# Editing a minibinder against dynein light chain roadblock

Our target was dynein light chain roadblock: MAEVEDTLKRIQSINGVIGTIVVNAEGIPIRSTLDNSTSVQYAGLLHQLTMKARGTVRDIDPQNDLSFLRIRSKKHEIMVSTDKEYLLIVIQNPAG

Our starting binder was: MTVEEFREYLRRELGYPEDLIDDLAGVLADIRDARDFTEEEKRRWMRRLIRRAAEGPSAAMSVAVKFYLTLLHKILRRERRERRRGQ

Computed backbone of the complex, before any changes:
């Protein structure tokens, strides 16, 4: 509990990190450094995208599984780490 | 490599700005001090961080984020085990 919050603060302190979201297996944010509406929006959209990416990885090689997804857009870089129970999301500005 | 040696490497060999040096040195220290990692895991993460730093700041930051996400997973797993045992 306190350790999760401490780790989220450490990630948030990394240069350029805007937000960090912990998402459960159902796509619901359970910890976030962002406001609730933004967290729900990002969690839902990225959960859907990640499930599709996981499917693609497994279709190519059934013995493999997605572990990390990075999305770079004009304004942001979004990093998604997948695990059995949690989707961990970091949103970052491009290098300043 | 010690944290201070890493700071000097980033500064002198790779030319990183001080704010990024502070960030990455903190990451190396957190890897060193992580308690849910074996010594082998710590060595692997530290080597990966150092290697990716030579590729550039973006690569180094990617490793840093991945380390902390791995750490979060270990913490959440441990908290689940403790809750089950305590209740």
């Amino acid at each position: 509990m306190a350790e999760v919050e401490d780790t989220l603060k450490r990630i948030q302190s990394i240069n350029g990190v805007i937000g960090t979201i912990v998402v459960n297996a159902e796509g619901i944010p359970i910890r976030s450094t962002l406001d609730n509406s933004t967290s729900v929006q990002y969690a839902g959209l990225l959960h859907q995208l990640t499930m599709k990416a996981r499917g693609t990885v497994r279709d190519i090689d059934p013995q493999n599984d997605l572990s990390f997804l990075r999305i770079r857009s004009k304004k942001h870089e979004i990093m998604v780490s997948t695990d059995k129970e949690y989707l961990l999301i970091v949103i970052q500005n491009p290098a300043g | 490599m010690t944290v201070e040696e890493f700071r000097e490497y980033l500064r002198r060999e790779l030319g990183y700005p001080e704010d990024l040096i502070d960030d990455l040195a903190g990451v190396l220290a957190d890897i060193r001090d992580a308690r849910d990692f074996t010594e082998e895991e710590k060595r692997r993460w530290m080597r990966r961080l150092i290697r990716r730093a030579a590729e550039g700041p973006s690569a180094a930051m990617s490793v840093a984020v991945k380390f902390y996400l791995t750490l979060l997973h270990k913490i959440l797993r441990r908290e689940r085990r403790e809750r089950r045992r305590g209740q």

Every structure and outcome here was predicted by a model, and none was measured experimentally.

## L76D/R78H

We began in the binder's fourth helix, where L76 rested against target V4 and Y86, and R78 formed a salt bridge with target E3. Here's the takeaway for L76D/R78H: predicted binding deteriorated sharply. Aspartate only grazed Y86, and histidine found no steady partner. Lost packing, lost charge pairing or both could explain it.

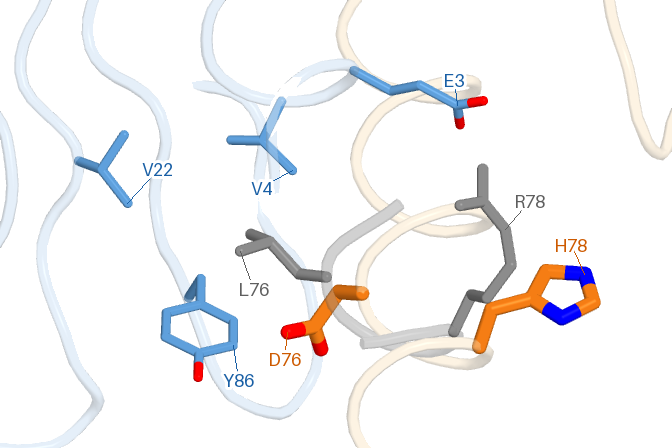
L76D/R78H near target E3, V4 and Y86, with old side chains gray, new ones orange and target residues blue. These views use one predicted model apiece and draw its polar contacts as dashes; only those that persist from model to model count as bonds in the text.

## S58N/L72Y

In the same helix, S58 had no lasting contact, while L72 nestled among target V4, T7, L8 and L88. Once S58N/L72Y was introduced, modelled binding weakened. Asparagine reached target A95, and tyrosine kept leucine's neighbours, though its larger, polar-tipped ring may have suited them less.

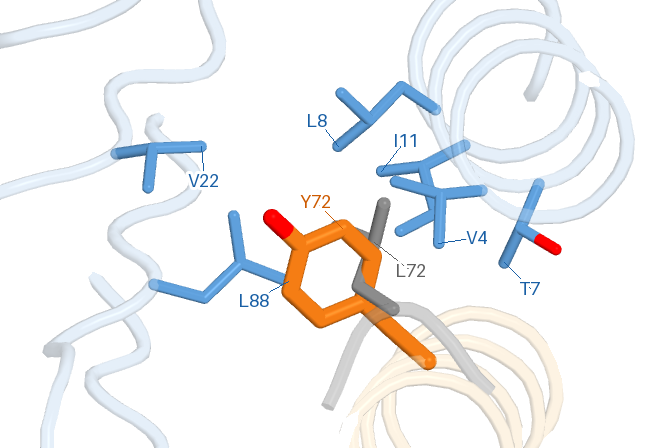
L72Y among target V4, T7, L8 and L88.

## L69Y

Binder L69 faced the target's sheet at S81, L88 and V90. Relative to the parent sequence, our best so far, L69Y was expected to bind worse. Tyrosine added target F68, M79 and V80 and hydrogen-bonded to the sheet's backbone. Perhaps accommodating the ring cost more than those contacts returned.

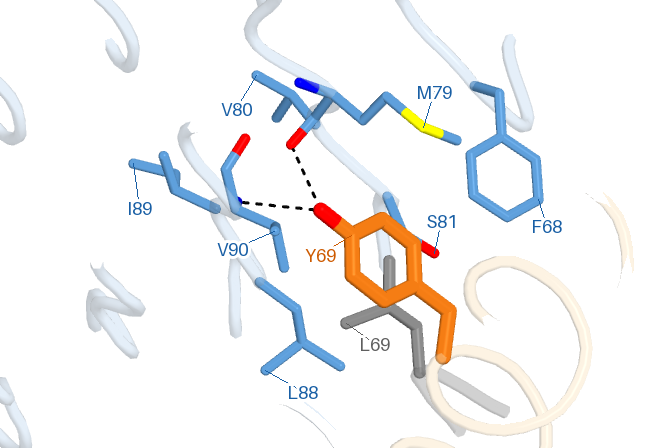
L69Y against target F68, M79, S81 and V90.

## G26N/L69Y

This candidate replaced that sheet-facing leucine again, along with second-helix G26, which brushed target R10. The G26N/L69Y variant bound worse in the model. Asparagine had no steady contact, tyrosine sat as before, and binder V65 lost target V90, consistent with the ring disturbing its neighbours.

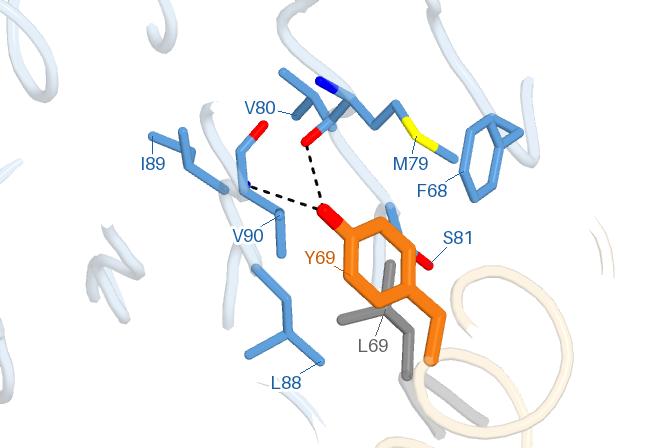
L69Y beside target M79, V80, L88 and V90.

## Y68W/L69F

Next to L69 and its sheet contacts, binder Y68 touched target T7, R10, I11 and I14. The takeaway for Y68W/L69F: computed binding deteriorated. Tryptophan lost I14 and a hydrogen bond to R10, while phenylalanine left target V90 for T82 and D83. Either could have been responsible.

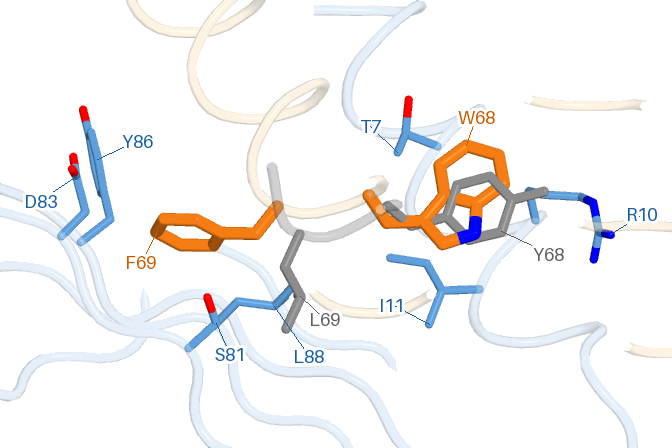
Y68W/L69F with target R10, I11, S81 and D83.

## L69W/R80K

Here the sheet-facing L69 changed alongside binder R80, which paired with target E85. With L69W/R80K in place, the candidate became a weaker predicted binder. Lysine kept the salt bridge, tryptophan spread across the sheet, and binder Y68 lost its hydrogen bond to target R10. Bulk was again a plausible cause.

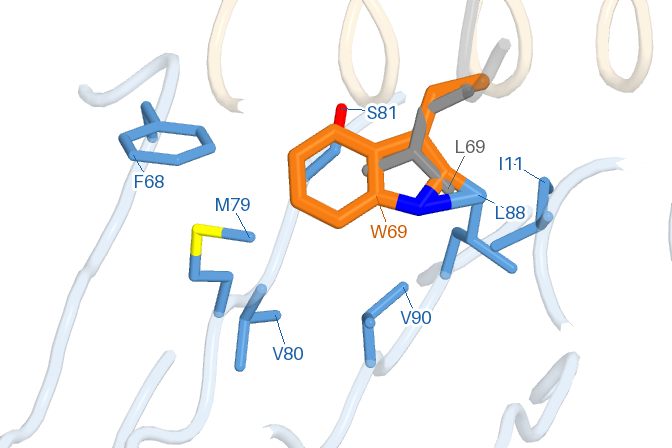
L69W against target F68, M79, L88 and V90.

## G26S/L76A

Binder G26 skimmed target R10, and L76 leaned on target V4 and Y86. Relative to the parent sequence, G26S/L76A was predicted to bind about the same. Serine found no stable partner, and alanine just brushed target D83. Leucine's packing therefore seemed dispensable here.

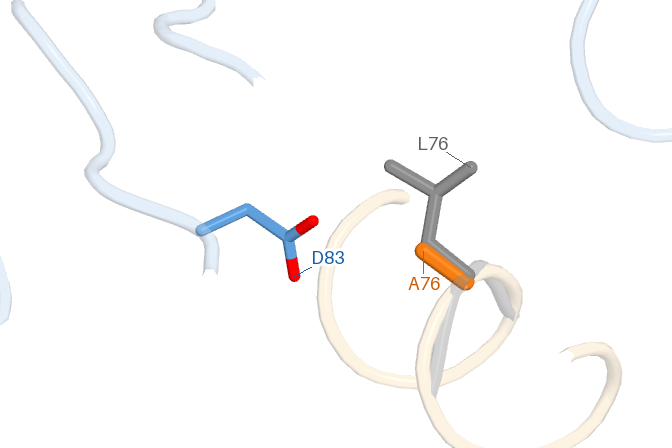
L76A near target D83, with the old binder laid onto the new pose.

## L72K/R80K

Binder L72 occupied the patch around target V4, L8 and L88, while R80 bridged to target E85. The L72K/R80K variant bound far worse in the model. K72 lost target T7 and L8 and paired with D83; K80 lost its bridge and approached target K84. Both poorer packing and repulsion may have contributed.

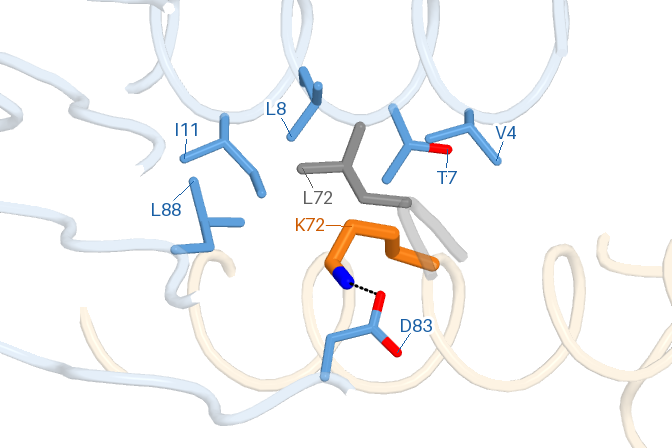
L72K among target V4, L8, D83 and L88.

## L72H

What about changing binder L72 alone, in that same patch? The takeaway for L72H: predicted binding declined. Histidine kept target T7, L8 and L88 but lost V4, suggesting that a polar ring was a poor substitute in these largely hydrophobic surroundings.

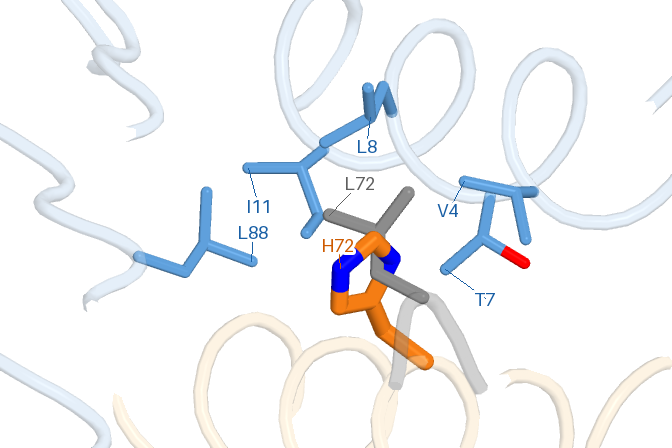
L72H among target V4, T7, L8 and L88.

## S62T

Earlier in the fourth helix, binder S62 hydrogen-bonded to target R70. Once S62T was introduced, modelled binding tightened, and this candidate became the parent sequence. Threonine added a methyl group but only grazed target R70 and M79, so the contacts did not explain the gain.

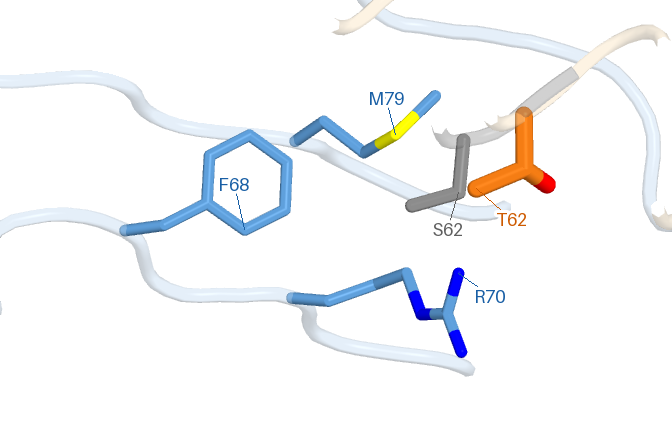
S62T near target F68, R70 and M79.

## L69F/E79D

Binder L69 lay on the sheet, while E79 hydrogen-bonded to target M1's backbone, near the like-charged E3. Relative to the parent sequence, L69F/E79D was expected to bind similarly, and was not kept. Phenylalanine added target F68, M79 and I89, while aspartate scarcely reached M1. A ring seemed tolerable in this combination, though opposing effects may have cancelled.

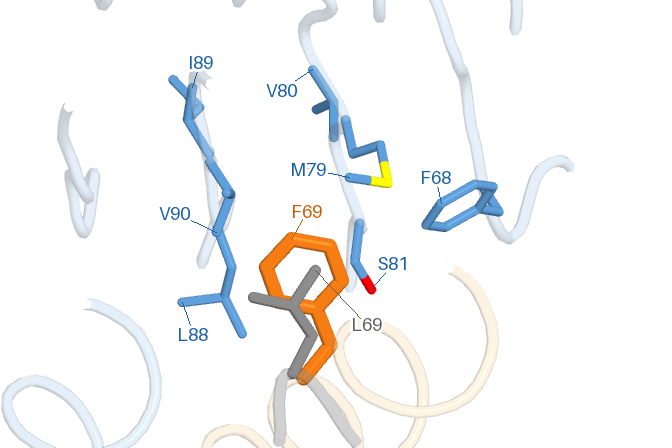
L69F against target F68, M79, I89 and V90.

## L69A/R77E

Binder L69 still touched target S81, L88 and V90, while R77 had no steady partner. The L69A/R77E variant bound better in the model, and both edits were carried forward. Alanine retained L88, and the new glutamate hydrogen-bonded to target Y86 despite nearby E85. The binder also shifted, with its D19 and D23 gaining hydrogen bonds to target N15. A smaller side chain may have allowed that resettling, but neither edit was tried alone.

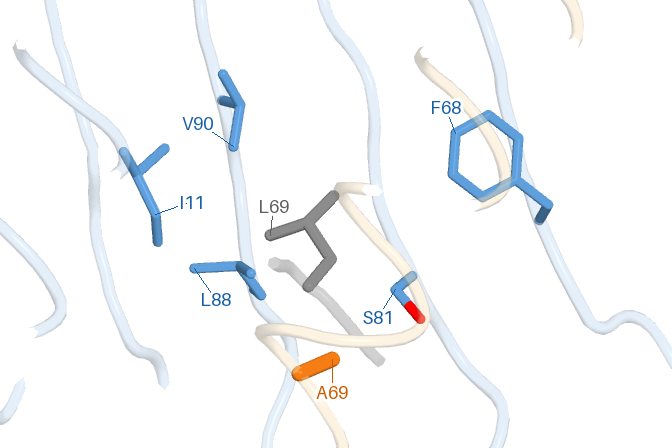
L69A facing target S81, L88 and V90.

## D23E/R80D

In the binder's second helix, D23 engaged target I14 and N15; farther along, R80 paired with target E85. The takeaway for D23E/R80D: computed binding fell steeply. Glutamate kept most of D23's contacts, but D80 faced E85 with a like charge, and the binder moved, losing its D19 bond to N15. The charge reversal was a likely contributor.

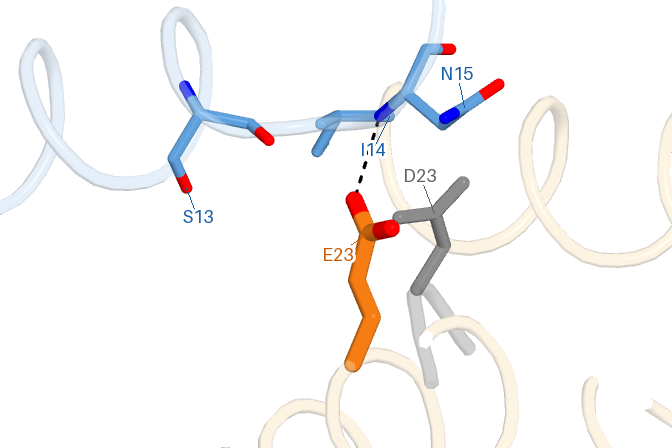
D23E beside target S13, I14 and N15.

## S58D/H73R

Binder S58 now made a backbone hydrogen bond to target R70, and H73 touched target K84. With S58D/H73R introduced, the candidate became a tighter predicted binder and the new parent sequence. Aspartate paired with target R72, while arginine paired with target D83 and lay against Y86. These salt bridges apparently outweighed the like charges nearby, target E77 and K84.

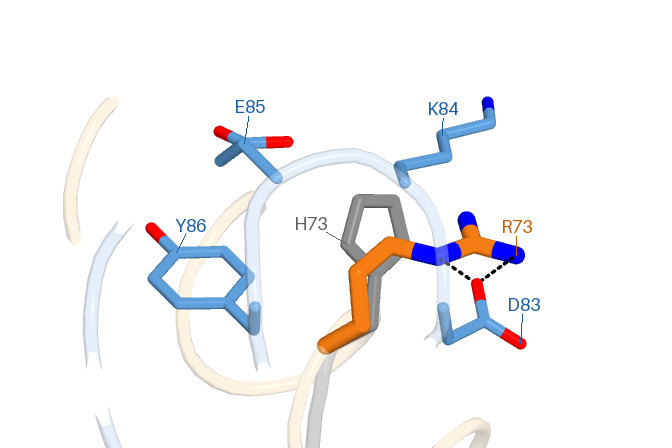
H73R beside target D83, K84 and Y86.

## L72K

We returned to binder L72, still among target V4, T7, L8 and L88. Relative to the parent sequence, L72K was predicted to bind far worse. Lysine abandoned all of those for target V22. With no accompanying edit, this strongly suggested that the patch disfavoured a charged side chain.

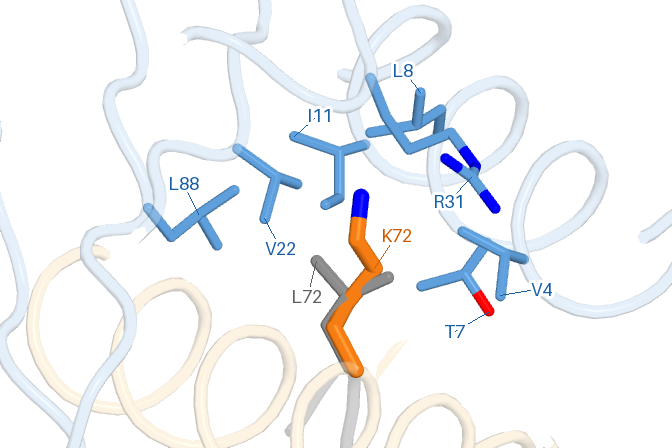
L72K with target V4, L8, V22 and L88.

## D30Y/T62E

Binder D30 formed a salt bridge with target R10, while T62 touched target F68 and hydrogen-bonded to R70. The D30Y/T62E variant bound about as well in the model and was not retained. Both polar links disappeared, but glutamate kept F68, and binder Y30 and Y68 settled against R10, possibly compensating.

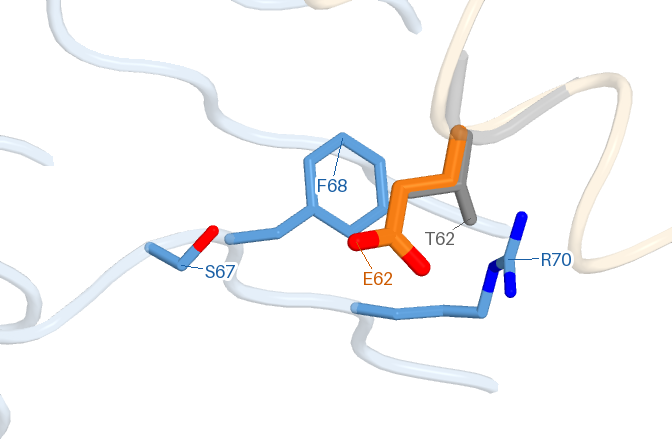
T62E near target S67, F68 and R70.

## L71Y

Binder L71 rested on target T7. The takeaway for L71Y: predicted binding held steady, and the parent sequence stayed. Tyrosine only skimmed target E3 and T7, suggesting a forgiving position at the interface's edge.

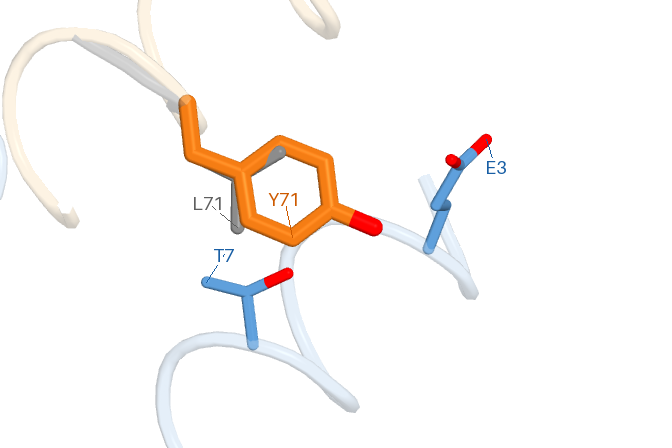
L71Y near target E3 and T7.

## K66L/R73Q

Binder K66 touched target F68 and hydrogen-bonded to S67, while R73 bridged to target D83. Once K66L/R73Q was introduced, modelled binding became much weaker. Leucine kept only F68, and glutamine bonded to target Y86's backbone but could not replace the salt bridge. Either lost polar link could have mattered.

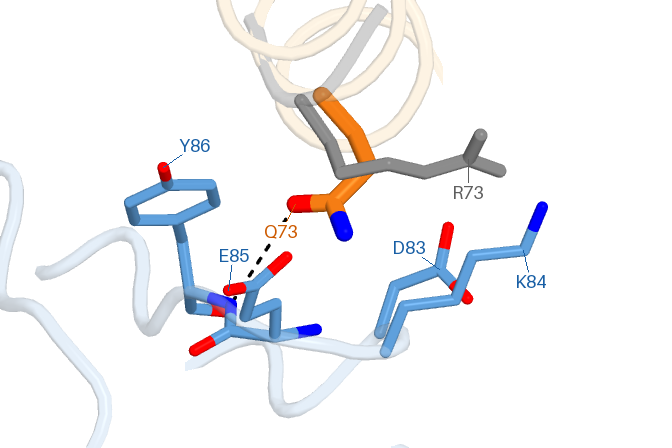
R73Q beside target D83, K84 and Y86.

## D58A

Binder D58 paired with target R72, sat near target E77 and made a backbone hydrogen bond to R70. Relative to the parent sequence, D58A was expected to bind about the same, and was not adopted. Alanine kept the backbone bond and shed an attraction and a repulsion, which may have balanced. That hinted that H73R had supplied most of the earlier gain.

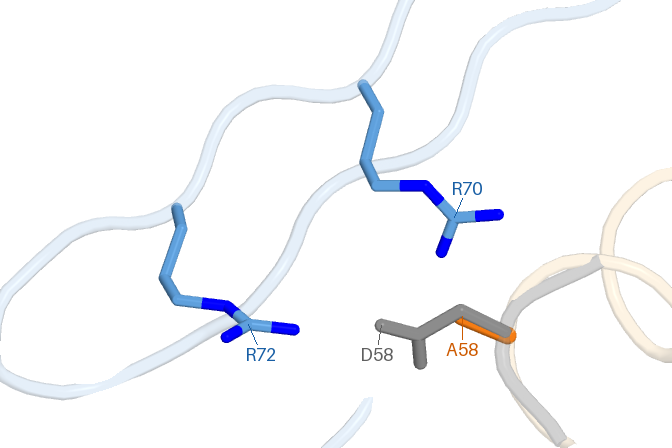
D58A near target R70 and R72.

## S58D/S62T/L69A/H73R/R77E together

The best design overall carried these edits and was predicted to bind far better than the start, with a confidently modelled interface.

Its sequence was: MTVEEFREYLRRELGYPEDLIDDLAGVLADIRDARDFTEEEKRRWMRRLIRRAAEGPDAAMTVAVKFYATLLRKILERERRERRRGQ

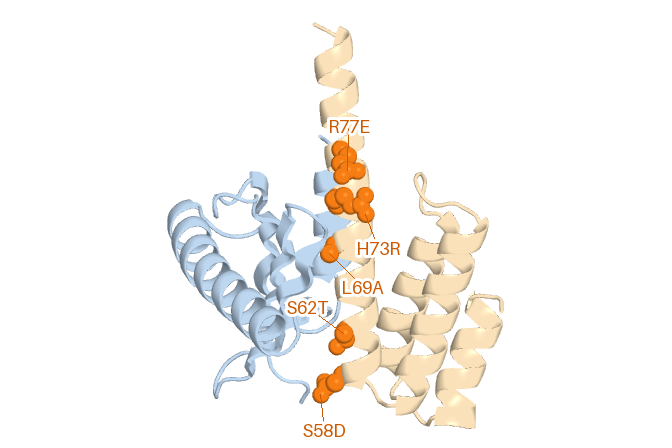
The whole final complex, with the target pale blue, the binder pale orange and side chains that differ from the start as orange spheres.

So what did this target want? The predictions favoured a fourth helix with a closely fitted hydrophobic face. Binder position 72 did best with leucine against target V4, L8 and L88, while M61, V65 and Y68 supplied further packing. At binder position 69, alanine was favoured in combination with R77E, and no candidate with an aromatic ring there improved. Threonine beat serine at 62.

Around that face, the predictions favoured polar partners: binder R73 opposite target D83, binder K66 beside target S67, and binder R80 opposite target E85, although that evidence came from paired edits. Binder positions 58 and 71 looked more permissive. The changes to avoid were a charge or polar ring at 72 and, less certainly, large rings at 69 and acidic side chains at 76 or 80.